# Antibody Fv designs against a Salinimonas DsrE family protein

Target, a DsrE family protein from Salinimonas: MARILVRFTQSPYQGSKAIDGVDFAMAATNYGHQVSALFEGNAVWMWQDDQHPPEGVKNLRKKLNALALFEVEPCYISRSAMSRLQVDIQSDQCVVIDSPGIVALLKQADHVVTF

Starting Fv, with VH and VL each numbered sequentially: VH: QVQLVESGPEMRKPGESLKISCKTSGYSFEDEGLAWVRQLPGKGLQWMGIILLDDSMTRYHPSVQGHVTMSTDSSLTTAYLQWSSLKASDTGIYYCARMERLGNGLYALVSWGQGTLVTVSS VL: DIQLTQSPDSLAVSLGERATINCKSSQSLYYPPKQKNKLAWYQHKSGQPPKLLFFWGDEKASGVSDRFSGSGSGTDFTLTIDNLQAEDVALYYCQHGNPRQSNFGQGTKLEIK

A model of the two together, with the target as the first chain:
Amino acid sequence: MARILVRFTQSPYQGSKAIDGVDFAMAATNYGHQVSALFEGNAVWMWQDDQHPPEGVKNLRKKLNALALFEVEPCYISRSAMSRLQVDIQSDQCVVIDSPGIVALLKQADHVVTF
Amino acid sequence: QVQLVESGPEMRKPGESLKISCKTSGYSFEDEGLAWVRQLPGKGLQWMGIILLDDSMTRYHPSVQGHVTMSTDSSLTTAYLQWSSLKASDTGIYYCARMERLGNGLYALVSWGQGTLVTVSS
Amino acid sequence: DIQLTQSPDSLAVSLGERATINCKSSQSLYYPPKQKNKLAWYQHKSGQPPKLLFFWGDEKASGVSDRFSGSGSGTDFTLTIDNLQAEDVALYYCQHGNPRQSNFGQGTKLEIK
């Protein structure tokens, strides 16, 4: 049993990185690991409502709803990234976290996997 | 309006296969999960597992892992529970239930099917 | 692994009186991000599917009578039914909201005395 932090950094729908990260996080809980997620940089856009995914690509905002079902928790979102990108996430699914908090998360994790 | 309609009662012998169904309506199959819950004779409710919609990601309770298979058919808006080899101890009532997200970190079983009686005896 | 133990296993209560059902968890169900407890209550009447009564420990589900209340925190939770009616005869279950092992309590049978 390991403490895993899955770190998302890429814009939604730029390749498969975001989807792969969500699938990895959910799969890791099935192996008995404690898994949390951190959304920073352009990945904060993943939480925006009313997304219009490319044809044939799953809606990432909807897929994020599954994280709690698979015990990927907490889901942290960077305050500074939201401010810089002017994204205002209004969801009880996310814990807003500042830079000192992010440093603490990185130090506490046994593994950090970045997507 | 959400409805979950399960397939009818089943009678089987030990070692036989079985697939029961839960047809859903009024429900975005894509957005939520579906759980299976059973009640064995003389026992309380037992959670068996969940299946996430459309990509068929599953989580099984350890007591049924490897014994049952959950699956979906999104074109029929139907979830399935399946045994390859039934045991007499599988006799019971099997419910499907909609997992509704009730805020971060909690799901609850909001809407339920009527239950499928499965009888497994020699 | 989280175990839920309900008490009593059965109880009989006179019409119009108060019924109290307890649920004890082997681990705390408190969830700090929501400041609530991951606990649900269900009613299971004979011949019907289970019905959700409460979630987050004390939040009432749609269509549940005001006679019902949920309370408690951490490891100790209570379902209370005031002014008991004949229609309240059922089995009652607590459930923790951890999807990995969303076990139910063993159930409590409520009857009219």
């Amino acid at each position: 049993m390991a403490r895993i932090l899955v770190r998302f950094t890429q814009s939604p729908y730029q390749g498969s990185k975001a989807i792969d990260g969500v699938d990895f996080a959910m799969a890791a809980t099935n192996y008995g690991h404690q898994v949390s997620a951190l959304f920073e940089g352009n990945a904060v856009w993943m939480w925006q409502d009313d997304q219009h995914p490319p044809e044939g690509v799953k809606n990432l905002r909807k897929k994020l709803n599954a994280l709690a079902l698979f015990e990927v928790e907490p889901c942290y979102i960077s305050r500074s990234a939201m401010s810089r990108l002017q994204v205002d996430i209004q969801s009880d699914q996310c814990v807003v976290i500042d830079s000192p908090g992010i440093v603490a998360l990185l130090k506490q994790a046994d593994h950090v996997v970045t997507f | 309006q959400v409805q979950l309609v399960e397939s009818g009662p089943e009678m089987r012998k030990p070692g036989e296969s079985l697939k029961i169904s839960c047809k859903t309506s009024g429900y975005s199959f894509e957005d939520e999960g579906l759980a299976w819950v059973r009640q064995l004779p003389g026992k309380g409710l037992q959670w068996m597992g969940i299946i996430l919609l459309d990509d068929s990601m599953t989580r099984y309770h350890p007591s049924v892992q490897g014994h049952v298979t959950m699956s979906t058919d999104s074109s029929l808006t139907t979830a399935y529970l399946q045994w390859s080899s039934l045991k007499a101890s599988d006799t019971g009532i099997y419910y499907c239930a909609r997992m509704e997200r009730l805020g971060n970190g909690l799901y609850a079983l909001v809407s339920w099917g009527q239950g499928t009686l499965v009888t497994v005896s020699s | 692994d989280i175990q839920l133990t309900q008490s009593p296993d059965s109880l009989a209560v006179s019409l119009g009186e108060r019924a109290t059902i307890n649920c004890k968890s082997s681990q705390s169900l408190y969830y700090p991000p929501k400041q609530k407890n991951k606990l649900a209550w269900y009613q299971h009447k004979s011949g019907q599917p289970p019905k959700l009564l409460f979630f987050w420990g004390d939040e009432k589900a749609s269509g549940v009578s005001d006679r019902f209340s949920g309370s408690g925190s951490g490891t100790d939770f209570t379902l209370t039914i005031d002014n008991l009616q004949a229609e309240d005869v059922a089995l009652y279950y607590c459930q923790h909201g951890n999807p990995r092992q969303s076990n139910f309590g063993q159930g409590t049978k409520l009857e009219i005395k």

The structures and binding effects described here may be plausible, but all were computed rather than measured.

## VH I50R and D55N

This pair was predicted to bind more weakly than the starting design. VH I50 had packed against target L69, while VH D55 formed a salt bridge with target K63 near the like-charged D23. The variant could not be placed reliably on the target. Arginine beside a hydrophobic leucine may have been costly, and asparagine lacked the charge for the bridge, but their effects could not be separated.

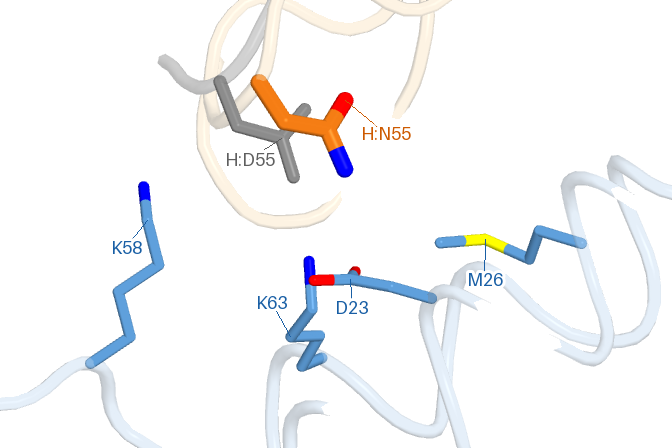
VH D55N laid onto the earlier pose near target D23, K58 and K63, with the old side chain gray, the new one orange and target residues blue. These views use one predicted model apiece and draw its polar contacts as dashes; only those that persist from model to model count as bonds in the text.

## VH M57Y and Y107N

The calculation disfavored these substitutions relative to the starting design. VH M57 had rested on target F70, and VH Y107 had covered target A68 and L69 while hydrogen bonding to the N65 backbone. No dependable binding mode emerged. Asparagine was probably too short to replace the ring, and a rigid tyrosine may have fitted poorly where methionine could flex.

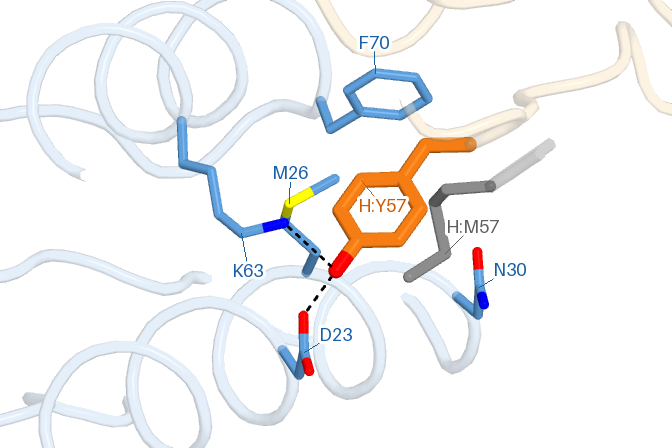
VH M57Y with target M26, N30 and F70.

## VH G105F and Y107W

Introducing these two aromatics was expected to hurt. In the starting design, VH G105 only grazed target A68 and E73, near where VH Y107 packed. The new pose was uncertain, but the added bulk may have crowded CDR-H3, and tryptophan lacked the tyrosine hydroxyl.

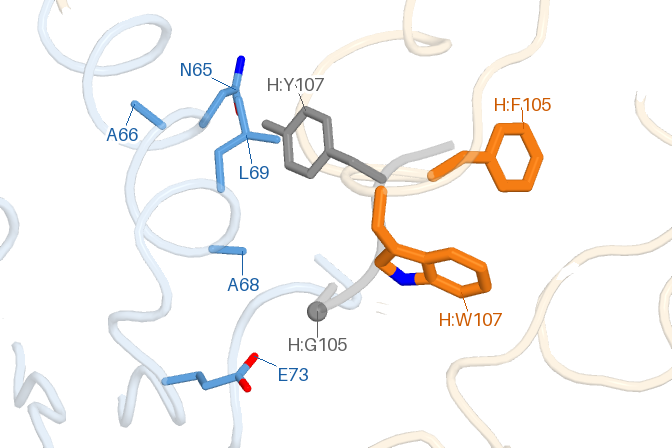
VH Y107W and G105F with target N65, A68, L69 and E73.

## VH E30Q and D31N, VL Y31V

Together, these were predicted to be deleterious. VH D31 had packed on target K62, with VH E30 brushing the same lysine and VL Y31 at the fringe of target E73. Removing negative charge near K62 might have mattered, but such light contacts and an unresolved new pose explained little.

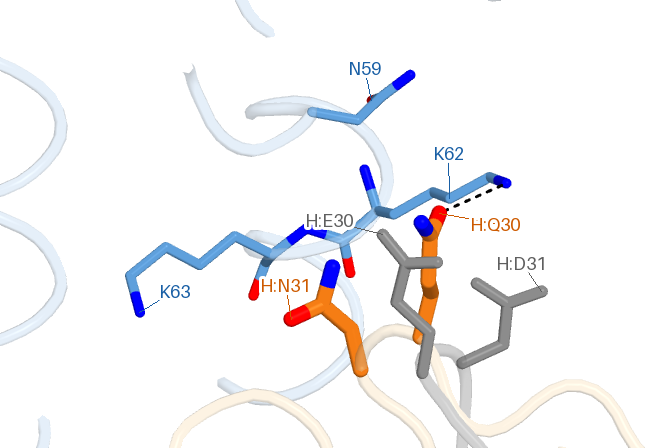
VH D31N and E30Q with target N59, K62 and K63.

## VH I50E and Y107W, VL R100N

This design was also predicted to bind more weakly than the starting one. VH I50 and Y107 had both contacted target L69. VL R100 had formed a salt bridge with target E71, packed on G32 and hydrogen bonded to the H33 backbone. With no trustworthy model of the complex, the cause stayed open, though a carboxylate next to L69 seemed a poor chemical match.

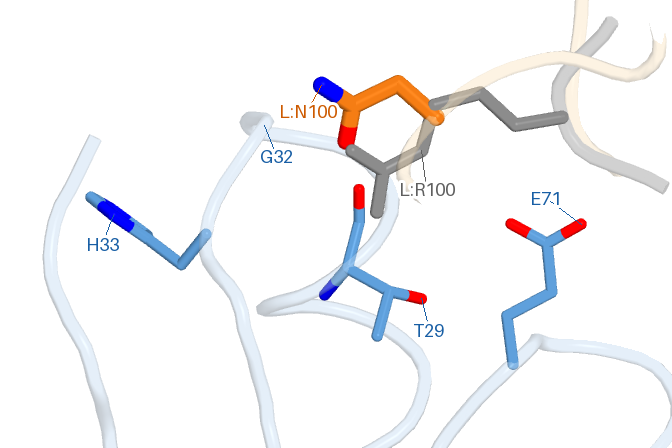
VL R100N with target T29, G32, H33 and E71.

## VH M99I, VL R100N

This combination was predicted to bind more tightly and became the best design so far. VH I99 packed on target L69, as methionine had. VL N100 gave up the arginine's contacts with target G32, H33 and E71 and instead hydrogen bonded to the L69 backbone. VL N98 gained hydrogen bonds to the backbone of target A68 and L69, and VH I50 reached target F70, although VL P99 lost its packing on L69.

Short amides apparently suited this exposed stretch of target backbone, and the arginine's salt bridge was dispensable in this setting. Neither substitution was tried alone, so the credit belonged to the pair.

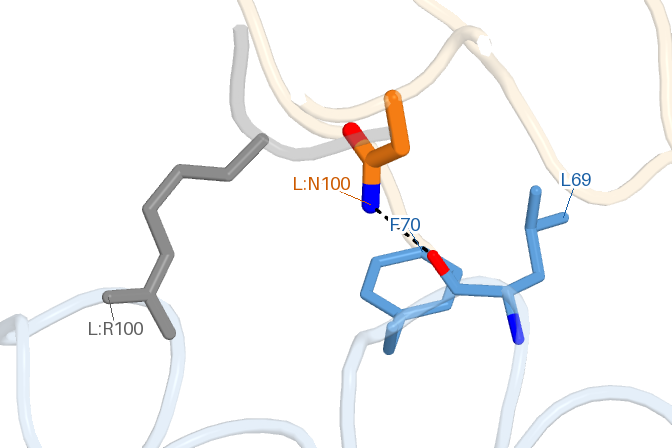
VL R100N with target L69 and F70, the old binder laid onto the new pose.

## VH D55L and L106V, VL D58S

Compared with the best design so far, now carrying VH M99I and VL R100N, this set was strongly disfavored. Only VH D55 had a steady target contact, its salt bridge with K63, which leucine could not form. VH L106 and VL D58 could have mattered indirectly through loop shape. The modelled complex was too uncertain to distinguish these possibilities.

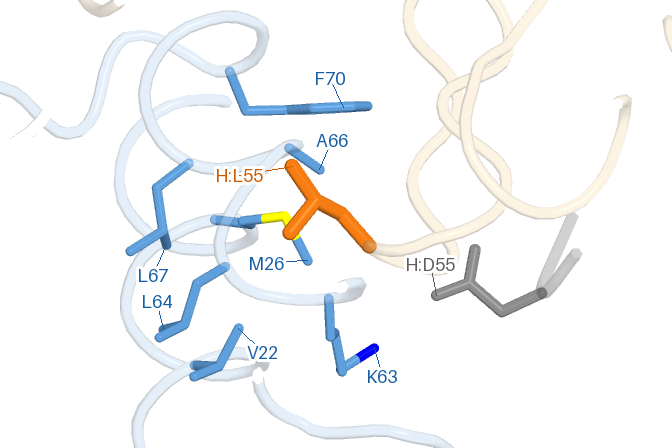
VH D55L laid onto the earlier pose near target M26, K63, L67 and F70.

## VH R59N and N104R

Much weaker binding was predicted for this pair. VH R59 had hydrogen bonded to target T29 and N30 and formed a salt bridge with E71, while VH N104 had packed against and hydrogen bonded to target D92. No convincing pose was found. Asparagine probably could not span the sites that R59 had linked, and placing an arginine near acidic D92 did not rescue the design.

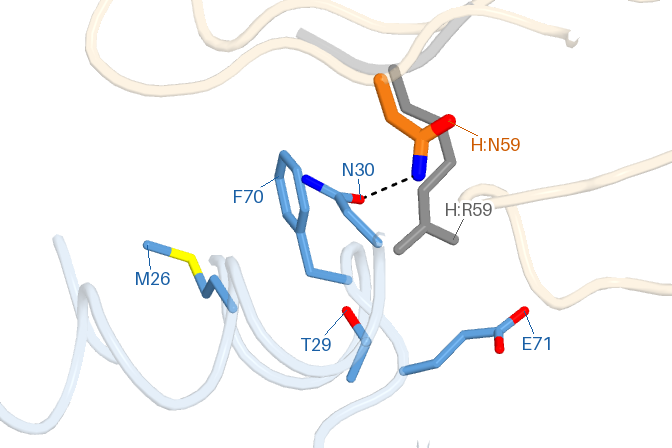
VH R59N with target T29, N30, F70 and E71.

## VH D55L and L106V, VL P99N

These substitutions were predicted to be roughly neutral and were not carried forward. VH L55 lost the bridge to target K63, and neither it nor VH V106 made steady target contact. VL N99 hydrogen bonded through its backbone to target E71, using a position where proline had offered no amide hydrogen. VH R59 traded its E71 salt bridge for contacts with target M26 and F70, and VH D31 left target K62.

The K63 bridge was therefore not indispensable. The earlier design with the same VH substitutions had fared far worse, suggesting that VL D58S was harmful, that VL P99N compensated for a loss, or both.

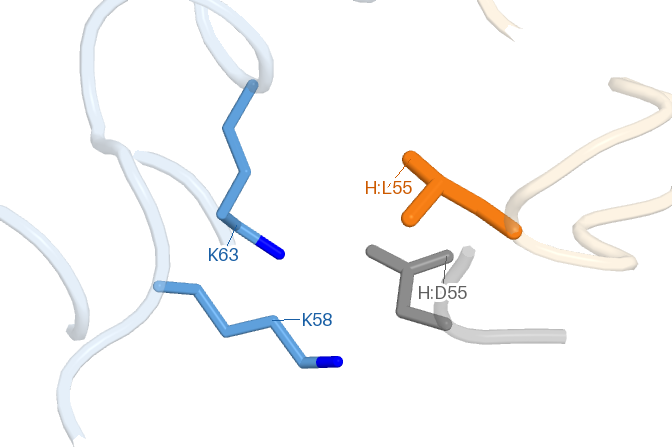
VH D55L with target K58 and K63.

## VH F29S, D31I and N104G

This design was predicted to bind much more tightly, making it the best design so far. VH F29 had made no steady target contact, whereas S29 hydrogen bonded through its backbone to target K62. VH I31 packed on target N65 and A66 instead of K62. Alongside them, VH E30 gained a backbone hydrogen bond to target N65, and VH E32 formed a salt bridge with K62. VH G104 kept the backbone hydrogen bond to target D92 despite having no side chain.

CDR-H1 seemed to have settled against the target helix, with a nonpolar side chain over A66 and a neighboring acid pairing with the lysine. The individual contributions were not isolated, and all three substitutions were carried forward with the earlier two.

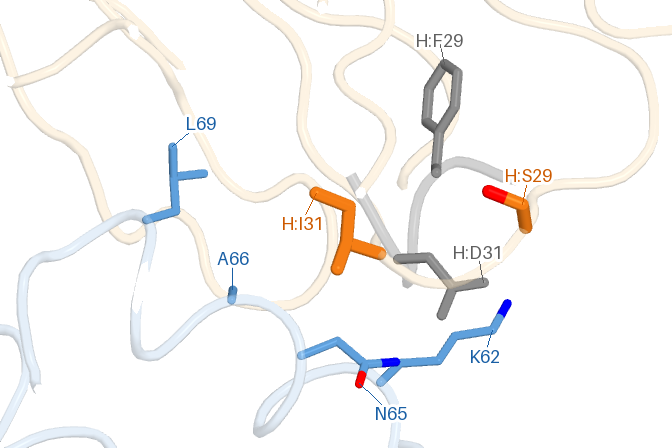
VH D31I and F29S with target K62, N65, A66 and L69.

## VH L52E, M57L and Y107G

Against the new best design so far, this trio was predicted to be highly deleterious. VH L52 had packed on target M26, A66 and F70, while E52 lay against L69 and F70, putting a charge on a hydrophobic surface. VH L57 preserved the methionine's contacts with target M26 and F70, but VH G107 lost the tyrosine's packing and hydrogen bonds.

The pose shifted, and CDR-H1 lost its newly gained contacts with target K62 and A66 and its hydrogen bond to N65. A new salt bridge between VH D55 and target K58 did not make up the difference. Positions 52 and 107 were the likelier causes.

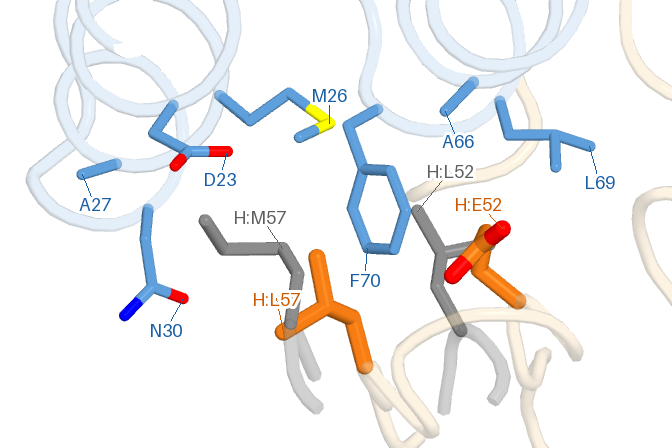
VH L52E and M57L with target M26, A66, L69 and F70.

## VH D55E and R101W

This pair was expected to hurt considerably. VH R101 had formed a salt bridge with target D92, hydrogen bonded to Q93 and packed on N65 and Q93. Tryptophan could not supply that charge. Glutamate at VH 55 retained its charge but might have reached closer to target D23. Both explanations were tentative because the variant had no reliable pose.

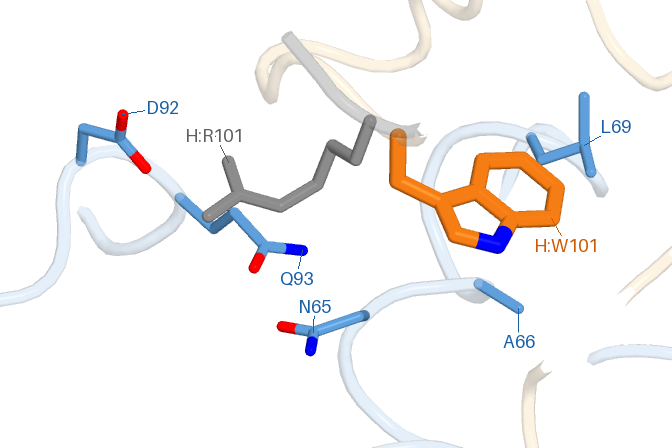
VH R101W laid onto the earlier pose near target N65, D92 and Q93.

## VH E30Q, D55E and R59M

The calculation strongly disfavored this set and gave no clear binding mode. VH E30 had bonded to target N65 through its backbone, which glutamine could in principle retain, and VH D55E again lengthened the partner of target K63. The largest chemical change was at VH 59. Methionine might still have packed on target F70, but could not reproduce the arginine's polar contacts with T29, N30 and E71.

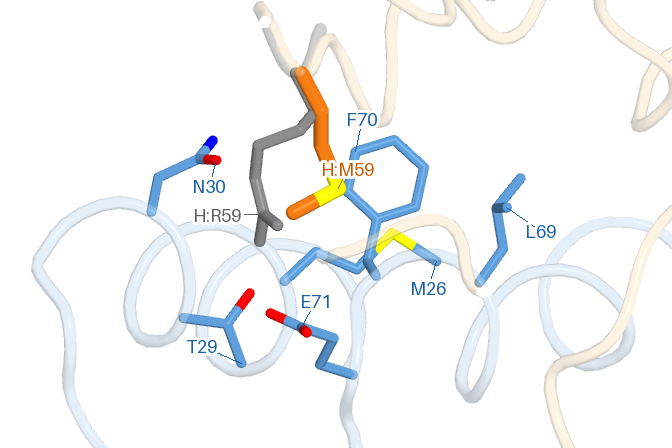
VH R59M laid onto the earlier pose near target T29, N30, F70 and E71.

## VH L52F, VL Y31N

Binding was predicted to be far weaker with these substitutions. VH L52 had fitted among target M26, A66 and F70, whereas VL Y31 only skimmed target D92. The variant's placement was uncertain. Phenylalanine may have been too large for the leucine's site, although an indirect effect on CDR-L1 remained possible.

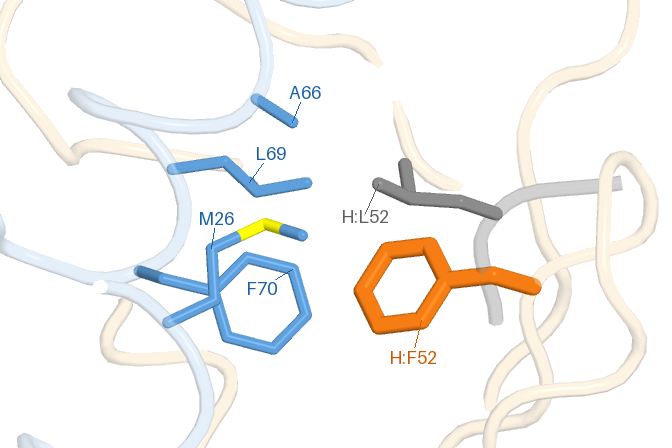
VH L52F with target M26, A66, L69 and F70.

## VH L52V and D55T

Shortening the leucine and neutralizing the aspartate was expected to hurt badly. VH V52 still packed on target A66 and F70 but no longer reached M26. VH T55 escaped the like charge of target D23, yet only packed against K63 without a salt bridge. VH R59 also lost its hydrogen bond to the target F70 backbone. Since an earlier design had tolerated losing the K63 bridge, underfilling the site at VH 52 was a plausible contributor.

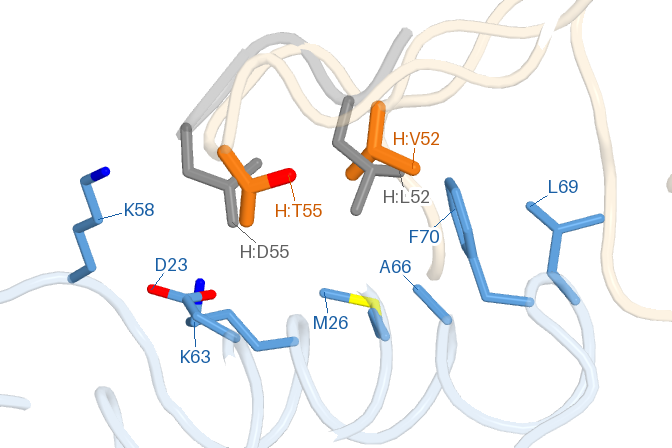
VH L52V and D55T with target D23, M26, K63, A66 and F70.

## VH I31Q, R59Y and Y107P

These substitutions were predicted to be severely deleterious, and no credible pose was obtained. Glutamine made VH 31 polar where isoleucine had packed on target N65 and A66. Tyrosine at VH 59 removed the positive charge facing target E71. Proline at VH 107 removed the ring covering target A68 and L69 and may have distorted CDR-H3. Any of these could have contributed.

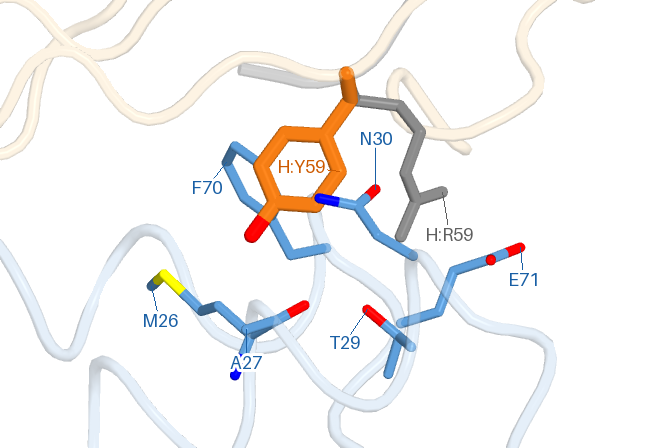
VH R59Y laid onto the earlier pose near target T29, N30, F70 and E71.

## VH M57N and I99D, VL N98K

This design was predicted to bind much more weakly than the best design so far. VH M57 had packed on target M26 and F70, and VH I99 on target L69, while VL N98 had hydrogen bonded to the backbone of target A68 and L69. The new contacts could not be established. Polar and charged replacements probably suited the hydrophobic patch poorly, and lysine was unlikely to match the short amide's geometry.

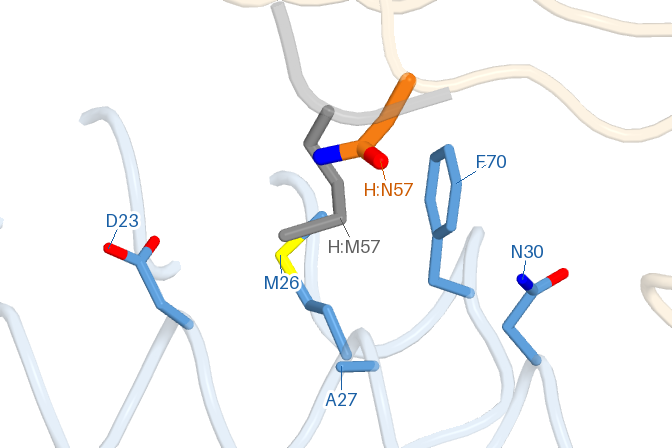
VH M57N with target M26, N30 and F70.

## What the predictions favored

The best design overall carried VH F29S, D31I, M99I and N104G with VL R100N. It had a confidently modelled interface and was predicted to bind much more tightly than the starting Fv.

Final sequence: VH: QVQLVESGPEMRKPGESLKISCKTSGYSSEIEGLAWVRQLPGKGLQWMGIILLDDSMTRYHPSVQGHVTMSTDSSLTTAYLQWSSLKASDTGIYYCARIERLGGGLYALVSWGQGTLVTVSS VL: DIQLTQSPDSLAVSLGERATINCKSSQSLYYPPKQKNKLAWYQHKSGQPPKLLFFWGDEKASGVSDRFSGSGSGTDFTLTIDNLQAEDVALYYCQHGNPNQSNFGQGTKLEIK

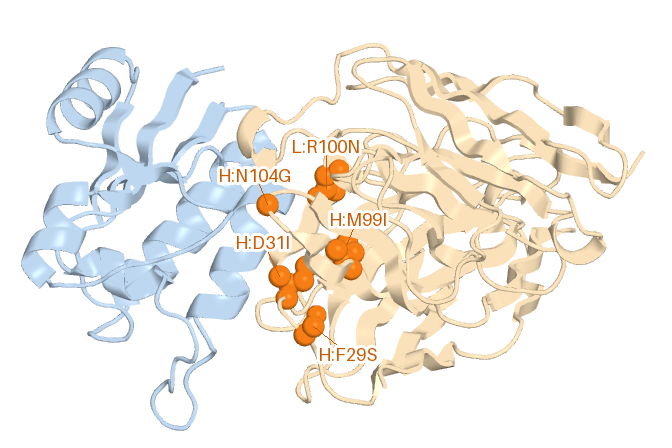
The whole final complex, with the target pale blue, the binder pale orange and side chains that differ from the start as orange spheres.

The predictions favored covering target M26, A66, A68, L69 and F70 with medium-sized nonpolar side chains at VH 31, 50, 52, 57 and 99, plus tyrosine at VH 107. Designs with larger, smaller or charged replacements for VH L52 all fared worse, as did every design replacing VH Y107.

Around that patch, they favored short amides at VL 98 and 100 for the target A68–L69 backbone, arginine at VH 59 for target T29, N30 and E71, and arginine at VH 101 for target D92 and Q93. VH E32 paired with target K62, and VH D55 with target K63, though the latter was replaceable in one setting. Small residues at VH 29 and 104 sufficed where the backbone made the contact.

The changes to avoid appeared to be charge or extra bulk on the hydrophobic patch and loss of either of those VH arginines. Because every design combined substitutions, these preferences were inferences from groups of changes.